Scientist: The target is the LPS-assembly lipoprotein LptE from Pseudomonadota.

Target sequence: MVWAGGFPLRGASSIKMPSELAVMRVTMGGASYPPLLVEVRNALLALGDVRLTDDVSAGVPVLHLHSEFSGSDVLAIDSSGRVSAYVLNYRVDFSLDGTDGKPLLARQAVRLQREYSFDRLNVIATEKQSELLQTEMRRDAAQQILRRLASLNFAHRANGNASQP

Starting minibinder: DDIEIEIDVTRDDDGDVTSFTIIVRILDDRGPRRFEFNVFDPDDPPEPDPNEIYNFFVREFRELLRDPRDLRRFRRRLRRRLRRFLRRR

Folding the sequences together gives this model.
Amino acid sequence: MVWAGGFPLRGASSIKMPSELAVMRVTMGGASYPPLLVEVRNALLALGDVRLTDDVSAGVPVLHLHSEFSGSDVLAIDSSGRVSAYVLNYRVDFSLDGTDGKPLLARQAVRLQREYSFDRLNVIATEKQSELLQTEMRRDAAQQILRRLASLNFAHRANGNASQP
Amino acid sequence: DDIEIEIDVTRDDDGDVTSFTIIVRILDDRGPRRFEFNVFDPDDPPEPDPNEIYNFFVREFRELLRDPRDLRRFRRRLRRRLRRFLRRR
């Protein structure tokens, strides 16, 4: 550990990853470097005892991030018929394959909601609040994914069989 | 009423779609609404069919677009955008 810069900070606090997941690959297709992939990778690396590889042939478990959905919809209308509150919906679909390519976690989703008030007289502040909530929800989703990984019970014969979605 | 749909598609060297992003912005007298859906699963399906993508997003947005008129506008615009965009292999 290089001391000149400080401590590695644990972002997930008490999450303990099974030793079978000590080296993993996280995969996510796309044209860009998506923020969800960054959040999930950062959350895993922050545990301190998990290493990530991008080597497709490494024979390690693979966390698949299949899809990410976010949307704002009307929650409440004031007496003038104008929006007074929004609900933000957020969903991430993911799965985990074992070293043999067979599922350890079938495709499943994290679903989050946040509400925020709309102030017609302060639209810029409302949009900033929405952006901050989306960022917080993405981080929260990453933590929930990690908790589901950590909850896996590896039996002595946990040779995953492929179960096609 | 104004509905804008932005689609971005990523392909591998073989021309198969590996990801796509759809952003829907609706601006009407109830105020702005924004939806973003990112799909990153190149293994399912192996080649996206415009009808399969259409049906997927209509199903997802049906639960989010409560007004049937908004859903109809979305369906029409999405179908037009998908035909034009996905033919650019």

Every structure and every effect on binding here comes from computation, not experiment.

In the binder, Asp29 grazes target Gly81, Glu36 pairs backbones with target Ser70, and Phe37 rests on target Ser67 and Phe69. Assess whether Asp29 to Met, Glu36 to Thr and Phe37 to Val together damage binding.

Colleague: They do; predicted binding suffers. Met29 finds no steady partner, Thr36 keeps the backbone bond, and Val37 touches only Phe69. Binder Phe40 also loses its packing against target His66. Reduced packing may matter, but no replacement can be singled out.

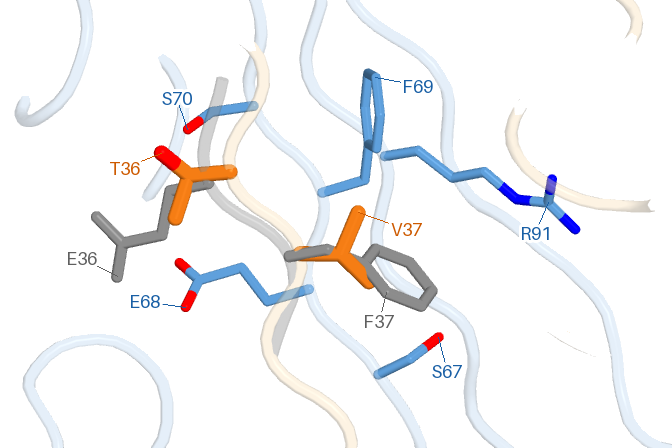
Binder Phe37 to Val and Glu36 to Thr near target Ser67, Phe69 and Ser70, with old side chains gray, new ones orange and target residues blue. Here and below, any dashes link polar atoms that lie close in one sampled model; the text follows the consensus of the predictions, so the two can differ.

Scientist: Binder Arg33 touches target Asp73 and Val74, and binder Phe35 touches target Phe69, Gly71 and Ser72. The binder's loop residue Phe40 lies against target Met28, Gly29 and His66 through Glu68. Is the design improved by Arg33 to Gly, Phe35 to Tyr and Phe40 to Trp?

Colleague: It appears not; the prediction is far worse, with no reliable bound arrangement. Glycine might loosen the strand, or tryptophan might be too bulky.

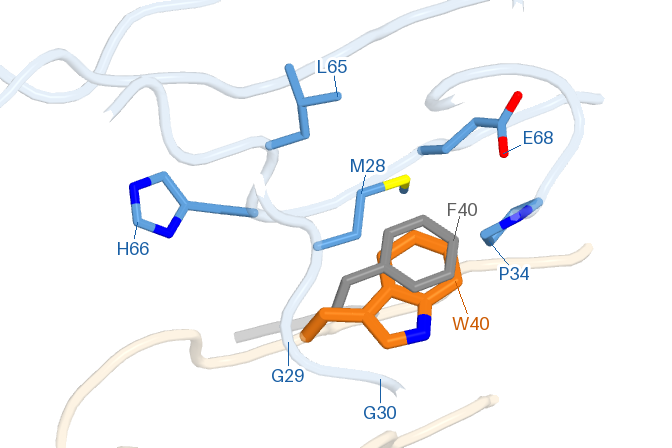
Binder Phe40 to Trp near target Met28, Gly29, Leu65 and His66.

Scientist: With Glu36 to Lys alone, at the binder position paired with target Ser70, does it attach better?

Colleague: No, it is predicted to attach less well. The backbone bond survives, but the binder's Arg34 loses a hydrogen bond to target Ser72 and its Leu64 leaves target Phe69, while other contacts form. Reversing the charge may unsettle the wider fit.

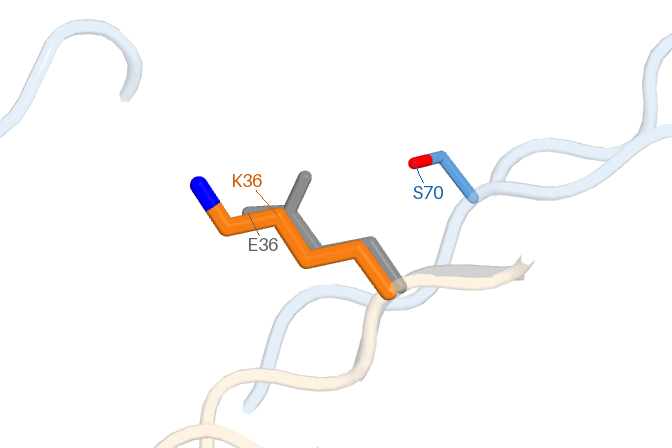
Binder Glu36 to Lys beside target Ser70.

Scientist: Binder Phe37 rests on target Ser67 and Phe69, while binder Ile7 and Ile53 have no steady target contact. Assess whether Ile7 to Val, Phe37 to His and Ile53 to Thr damage binding.

Colleague: They don't; predicted binding improves, and this becomes the running best. His37 still meets Phe69, Val7 and Thr53 make no steady contact, and binder Glu63 gains a salt bridge to target Arg91. Histidine may preserve useful ring packing, though the credit belongs to the set.

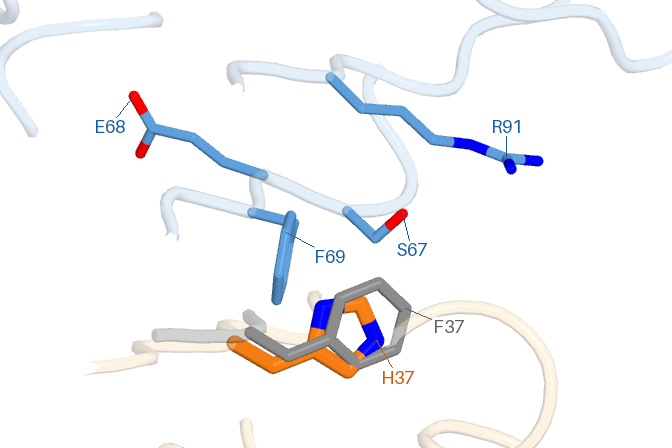
Binder Phe37 to His near target Ser67, Phe69 and Arg91.

Scientist: The binder's strand residue Arg34 pairs backbones with target Ser72. Does Arg34 to Asn improve the design?

Colleague: It appears not; modelled binding worsens. Asn34 keeps the pairing and adds a hydrogen bond to Ser72, so the contacts don't explain the loss. Asparagine's weaker preference for strands might contribute.

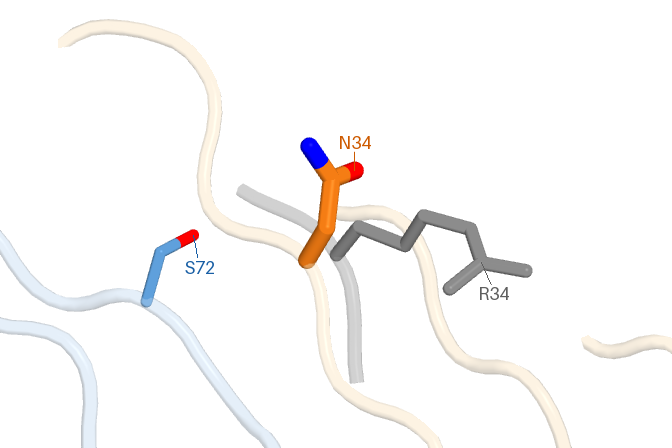
Binder Arg34 to Asn beside target Ser72.

Scientist: Binder Phe35 now touches target Phe69 and Gly71, binder Phe40 touches target Met28, His66 and Ser67, and binder Leu65 has no steady partner. After Phe35 to Tyr, Phe40 to Leu and Leu65 to Arg, does it attach better?

Colleague: Yes, far better by prediction, making this the running best. The binder shifts, and Tyr35 hydrogen-bonds to target Asp73 and the Ser72 backbone. Leu40 keeps Met28 and a backbone bond to His66, while Arg65 makes no steady contact. Binder Asp49 gains salt bridges to target Arg91 and Arg111. The new polar contacts plausibly help, but Tyr35 also appeared in a much poorer variant, so it guarantees nothing.

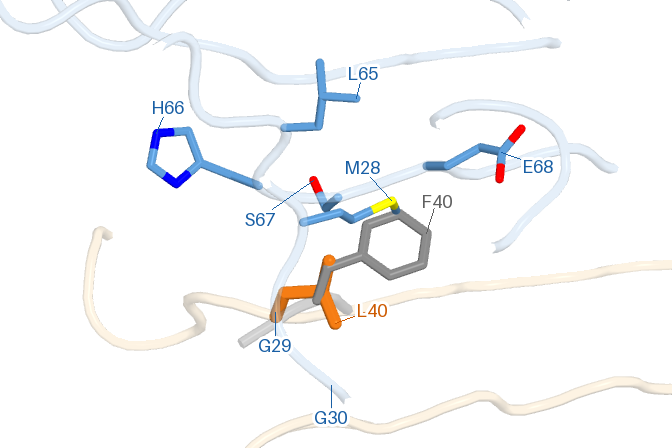
Binder Phe40 to Leu near target Met28, His66 and Ser67.

Scientist: Binder Glu36, still paired with target Ser70, sits near the like-charged target Glu68. Assess whether Glu36 to Arg damages binding.

Colleague: It does; predicted binding suffers greatly. Arg36 forms a salt bridge with Glu68, but binder Asn38 loses its side-chain hydrogen bond to that residue. Since lysine also hurts, positive charge here seems to disturb the surrounding fit, however attractive the local pairing looks.

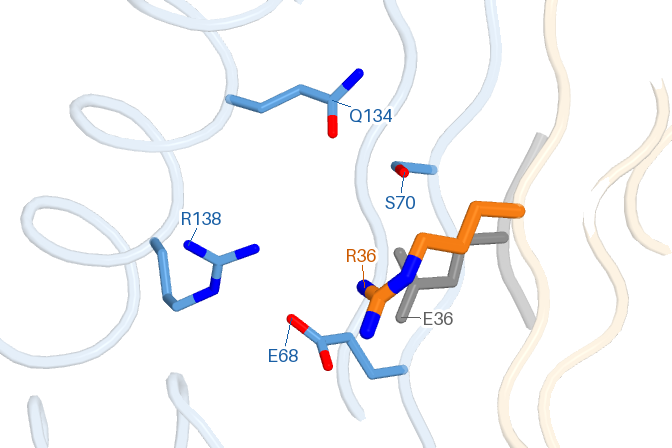
Binder Glu36 to Arg near target Glu68, Ser70, Gln134 and Arg138.

Scientist: Binder Leu40 touches target Met28 and bonds to the target's His66 backbone. Is the design improved by Leu40 to Phe?

Colleague: It appears so; computed binding improves, and this is now the running best. Phe40 spreads across target Met28, Gly29 and Leu65 through Glu68, adding a backbone bond to Gly29. Binder Thr18 also gains a hydrogen bond to target Gly30. The broad ring probably fills this patch better, which suggests the earlier gain came despite leucine.

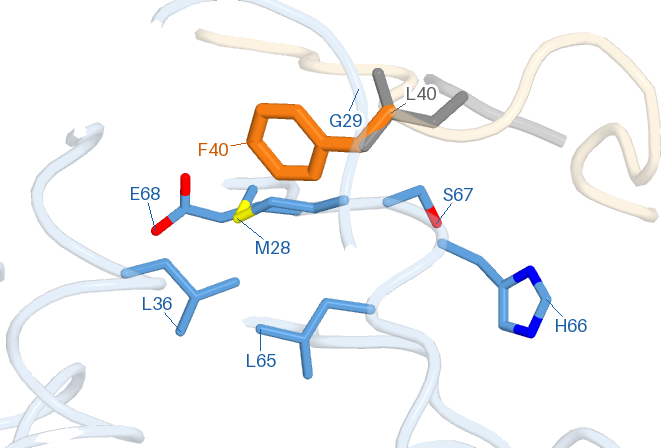
Binder Leu40 to Phe among target Met28, Gly29, Leu65 and His66.

Scientist: Binder Thr10 rests on target Gly30, binder Ser19 brushes target Gly29 and Gly30, and binder Arg84 has no steady partner. Does it attach better after Thr10 to Gln, Ser19 to Thr and Arg84 to Asp?

Colleague: No, about as before in the prediction, so they aren't kept. Gln10 grazes target Ser32, Thr19 grazes Gly30, and Asp84 contacts nothing steadily. This edge of the interface seems tolerant.

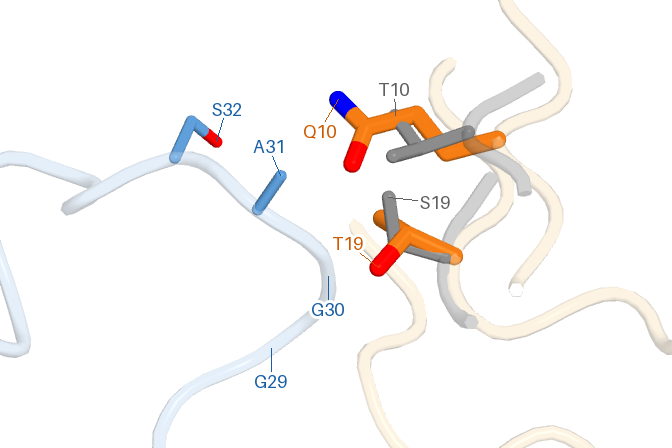
Binder Thr10 to Gln and Ser19 to Thr near target Gly29 through Ser32.

Scientist: Besides that light Ser19 contact, binder Tyr35 lies on target Gly71 and Ser72, and binder Asp44 touches target His66 and forms a salt bridge with target Arg107. Assess whether Ser19 to Val, Tyr35 to Arg and Asp44 to Leu damage binding.

Colleague: They do; predicted binding suffers severely, and no dependable complex emerges. Losing the ring that covers Gly71 is a plausible cause, though it isn't isolated.

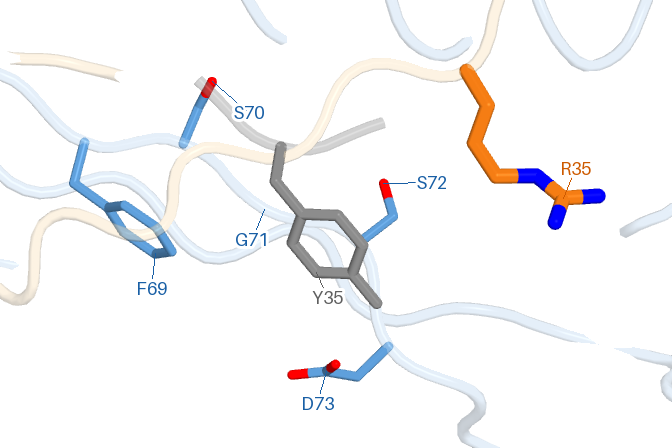
Binder Tyr35 to Arg, overlaid on the earlier pose, near target Phe69 through Asp73.

Scientist: Binder His37 rests on target Phe69, binder Val39 skims target His66 and Ser67, and binder Thr53 now hydrogen-bonds to target Asp73. Is the design improved by His37 to Asn, Val39 to Glu and Thr53 to Ile?

Colleague: It appears not; modelled binding worsens sharply. Asn37 still touches Phe69 and Glu39 gains a salt bridge to target Arg107, but Ile53 cannot keep the Asp73 bond. Binder Arg30 and Pro32 also leave target Val83 and Val123, respectively. Those losses may outweigh the new charge pair.

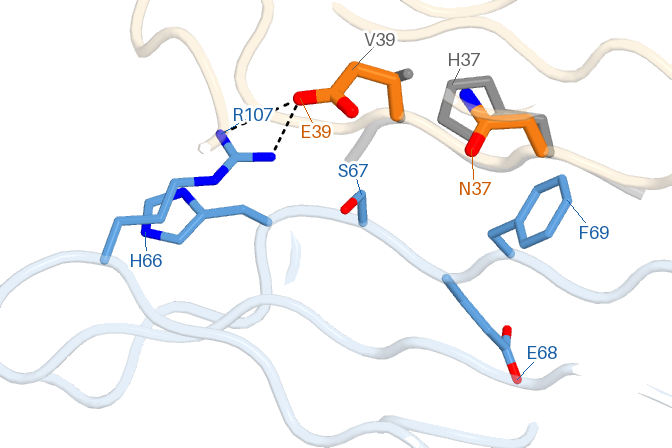
Binder His37 to Asn and Val39 to Glu near target His66, Phe69 and Arg107.

Scientist: The binder's last residue, Arg89, forms a salt bridge with target Asp73. Does it attach better after Arg89 to Asp?

Colleague: No, predicted attachment is about as before, and Arg89 stays. Asp89 has no steady partner, so a salt bridge from a presumably mobile chain end seems worth little.

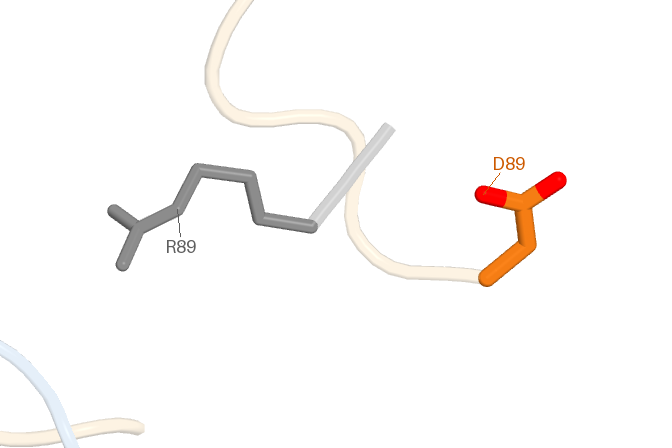
Binder Arg89 to Asp, with the old binder overlaid on the new pose and no target residue near enough to draw.

Scientist: Binder Pro32 nestles against target Phe118, Val123, Thr126 and Glu127. Binder Tyr35 covers target Gly71, and binder Phe40 fills the patch by target Met28. Assess whether Pro32 to Thr, Tyr35 to Ala and Phe40 to Met damage binding.

Colleague: They do; the predicted loss is large, with no trustworthy placement on the target. Removing these rings probably strips packing along the whole strand, but their shares can't be separated.

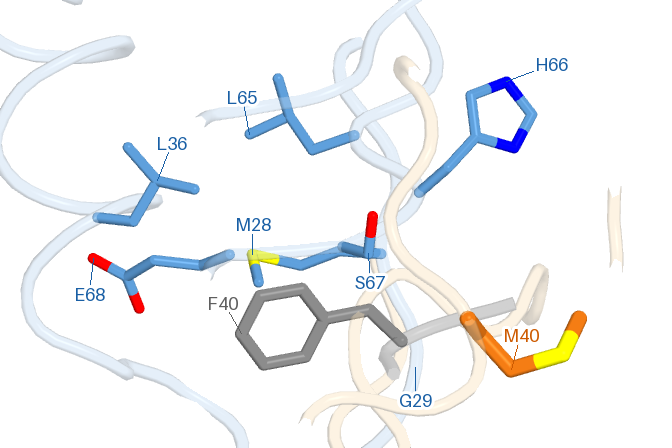
Binder Phe40 to Met, overlaid on the earlier pose, near target Met28, Gly29 and His66.

Scientist: Binder Leu27 grazes target Val123. On the binder's first helix, Tyr54 and Phe57 touch target Phe69, and Tyr54 also meets target Arg91. Do Leu27 to Phe, Tyr54 to Arg and Phe57 to Tyr improve the design?

Colleague: It appears not; computed binding is far worse. Phe27 has no steady contact, Arg54 keeps both partners but puts positive charge beside Arg91, and Tyr57 only skims Phe69. Repulsion and looser aromatic packing could both contribute.

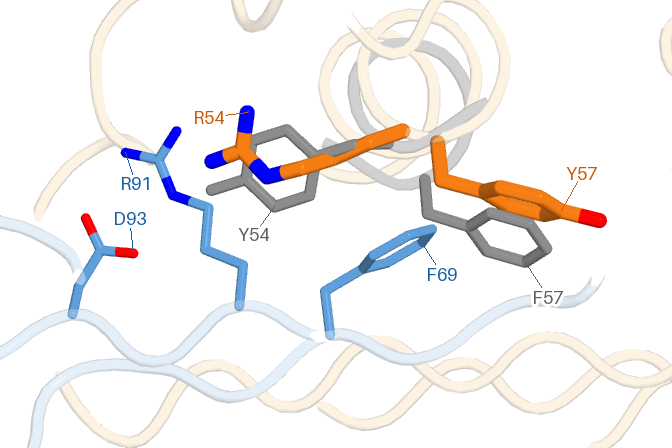
Binder Tyr54 to Arg and Phe57 to Tyr near target Phe69, Arg91 and Asp93.

Scientist: Binder Arg59, on the same helix, has no steady target contact. Does it attach better after Arg59 to Glu?

Colleague: No, about as before in the model. Glu59 also stays clear, which probably explains why its charge matters little.

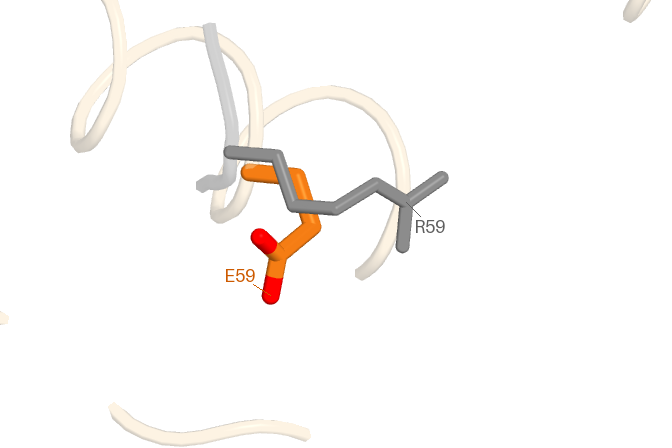
Binder Arg59 to Glu, with no target residue near enough to draw.

Scientist: The binder's loop residue Asp44 touches target His66 and holds target Arg107 by a salt bridge and a backbone bond. Assess whether Asp44 to Tyr damages binding.

Colleague: It doesn't; predicted binding is stable, and the running best stands. Tyr44 keeps the backbone bond and lies against both residues, so packing may make up for the salt bridge.

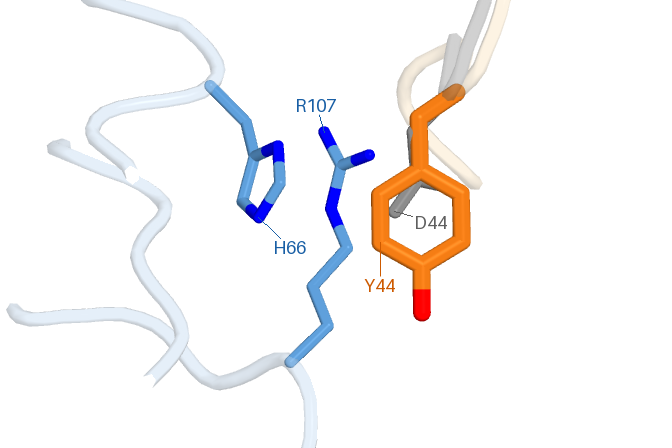
Binder Asp44 to Tyr beside target His66 and Arg107.

Scientist: Leu71, in the binder's second helix, has no steady target partner. Is the design improved by Leu71 to Ile?

Colleague: It appears not; the prediction hardly changes. Ile71 also makes no steady contact, as expected for a conservative replacement away from the interface.

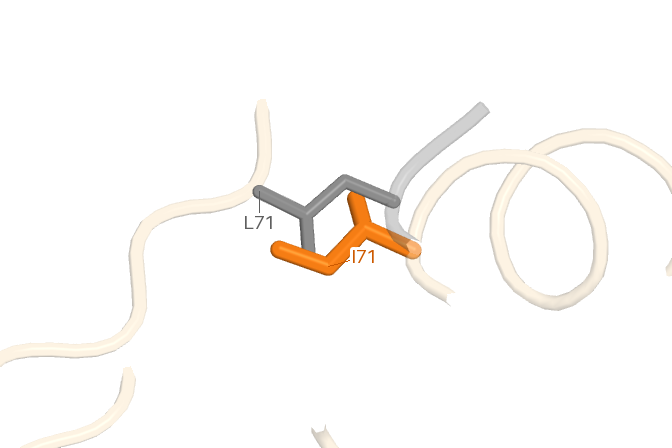
Binder Leu71 to Ile, with no target residue close enough to show.

Scientist: The binder's loop residue Asp49 forms salt bridges with target Arg91 and Arg111. Does it attach better after Asp49 to Glu?

Colleague: No, it is predicted to attach about as before, so Asp49 stays. Glu49 keeps both bridges, suggesting the flexible arginines accommodate either length.

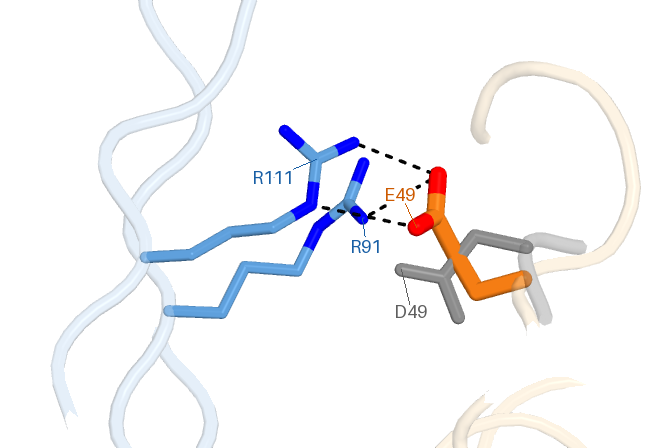
Binder Asp49 to Glu beside target Arg91 and Arg111.

Scientist: Which design is best overall?

Colleague: The one with Phe40 restored, carrying Ile7 to Val, Phe35 to Tyr, Phe37 to His, Ile53 to Thr and Leu65 to Arg. It is predicted to bind far better than the start, with a confidently modelled interface.

Final sequence: DDIEIEVDVTRDDDGDVTSFTIIVRILDDRGPRRYEHNVFDPDDPPEPDPNETYNFFVREFRELRRDPRDLRRFRRRLRRRLRRFLRRR

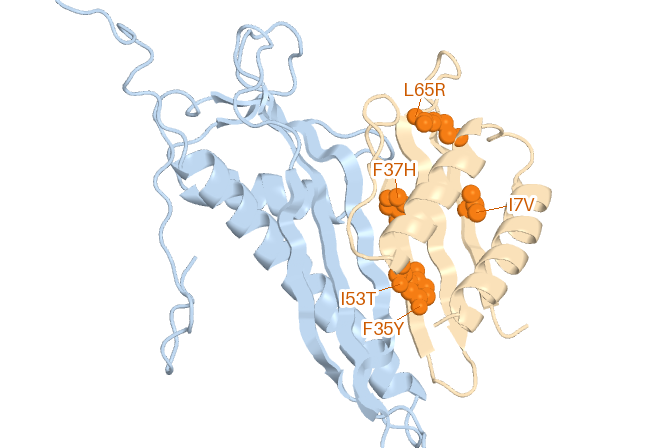
The final complex, with the target pale blue, the binder pale orange and side chains that differ from the start as orange spheres.

Scientist: What does this target want from a binder?

Colleague: The predictions favor a strand and adjoining loop that pair backbones with target Ser72, Ser70, Glu68 and His66, through binder Arg34, Glu36, Asn38 and Phe40. The clearest side-chain preference is phenylalanine over leucine at binder position 40, by target Met28.

On evidence from grouped replacements, they also favor binder Tyr35 over target Gly71, Pro32 against the target's Val123 helix, and Thr53 bonding to target Asp73. Target Phe69 appears to suit rings, supplied by binder His37, Tyr54 and Phe57. Either acidic residue serves at binder position 49, facing target Arg91 and Arg111.

They disfavor lysine or arginine at binder position 36, asparagine at 34 and, less certainly, positive charge beside target Arg91 or removing several interface rings together. Binder positions 44, 59, 71 and 89 tolerate the replacements tried, and a new salt bridge alone is no promise of stronger predicted binding.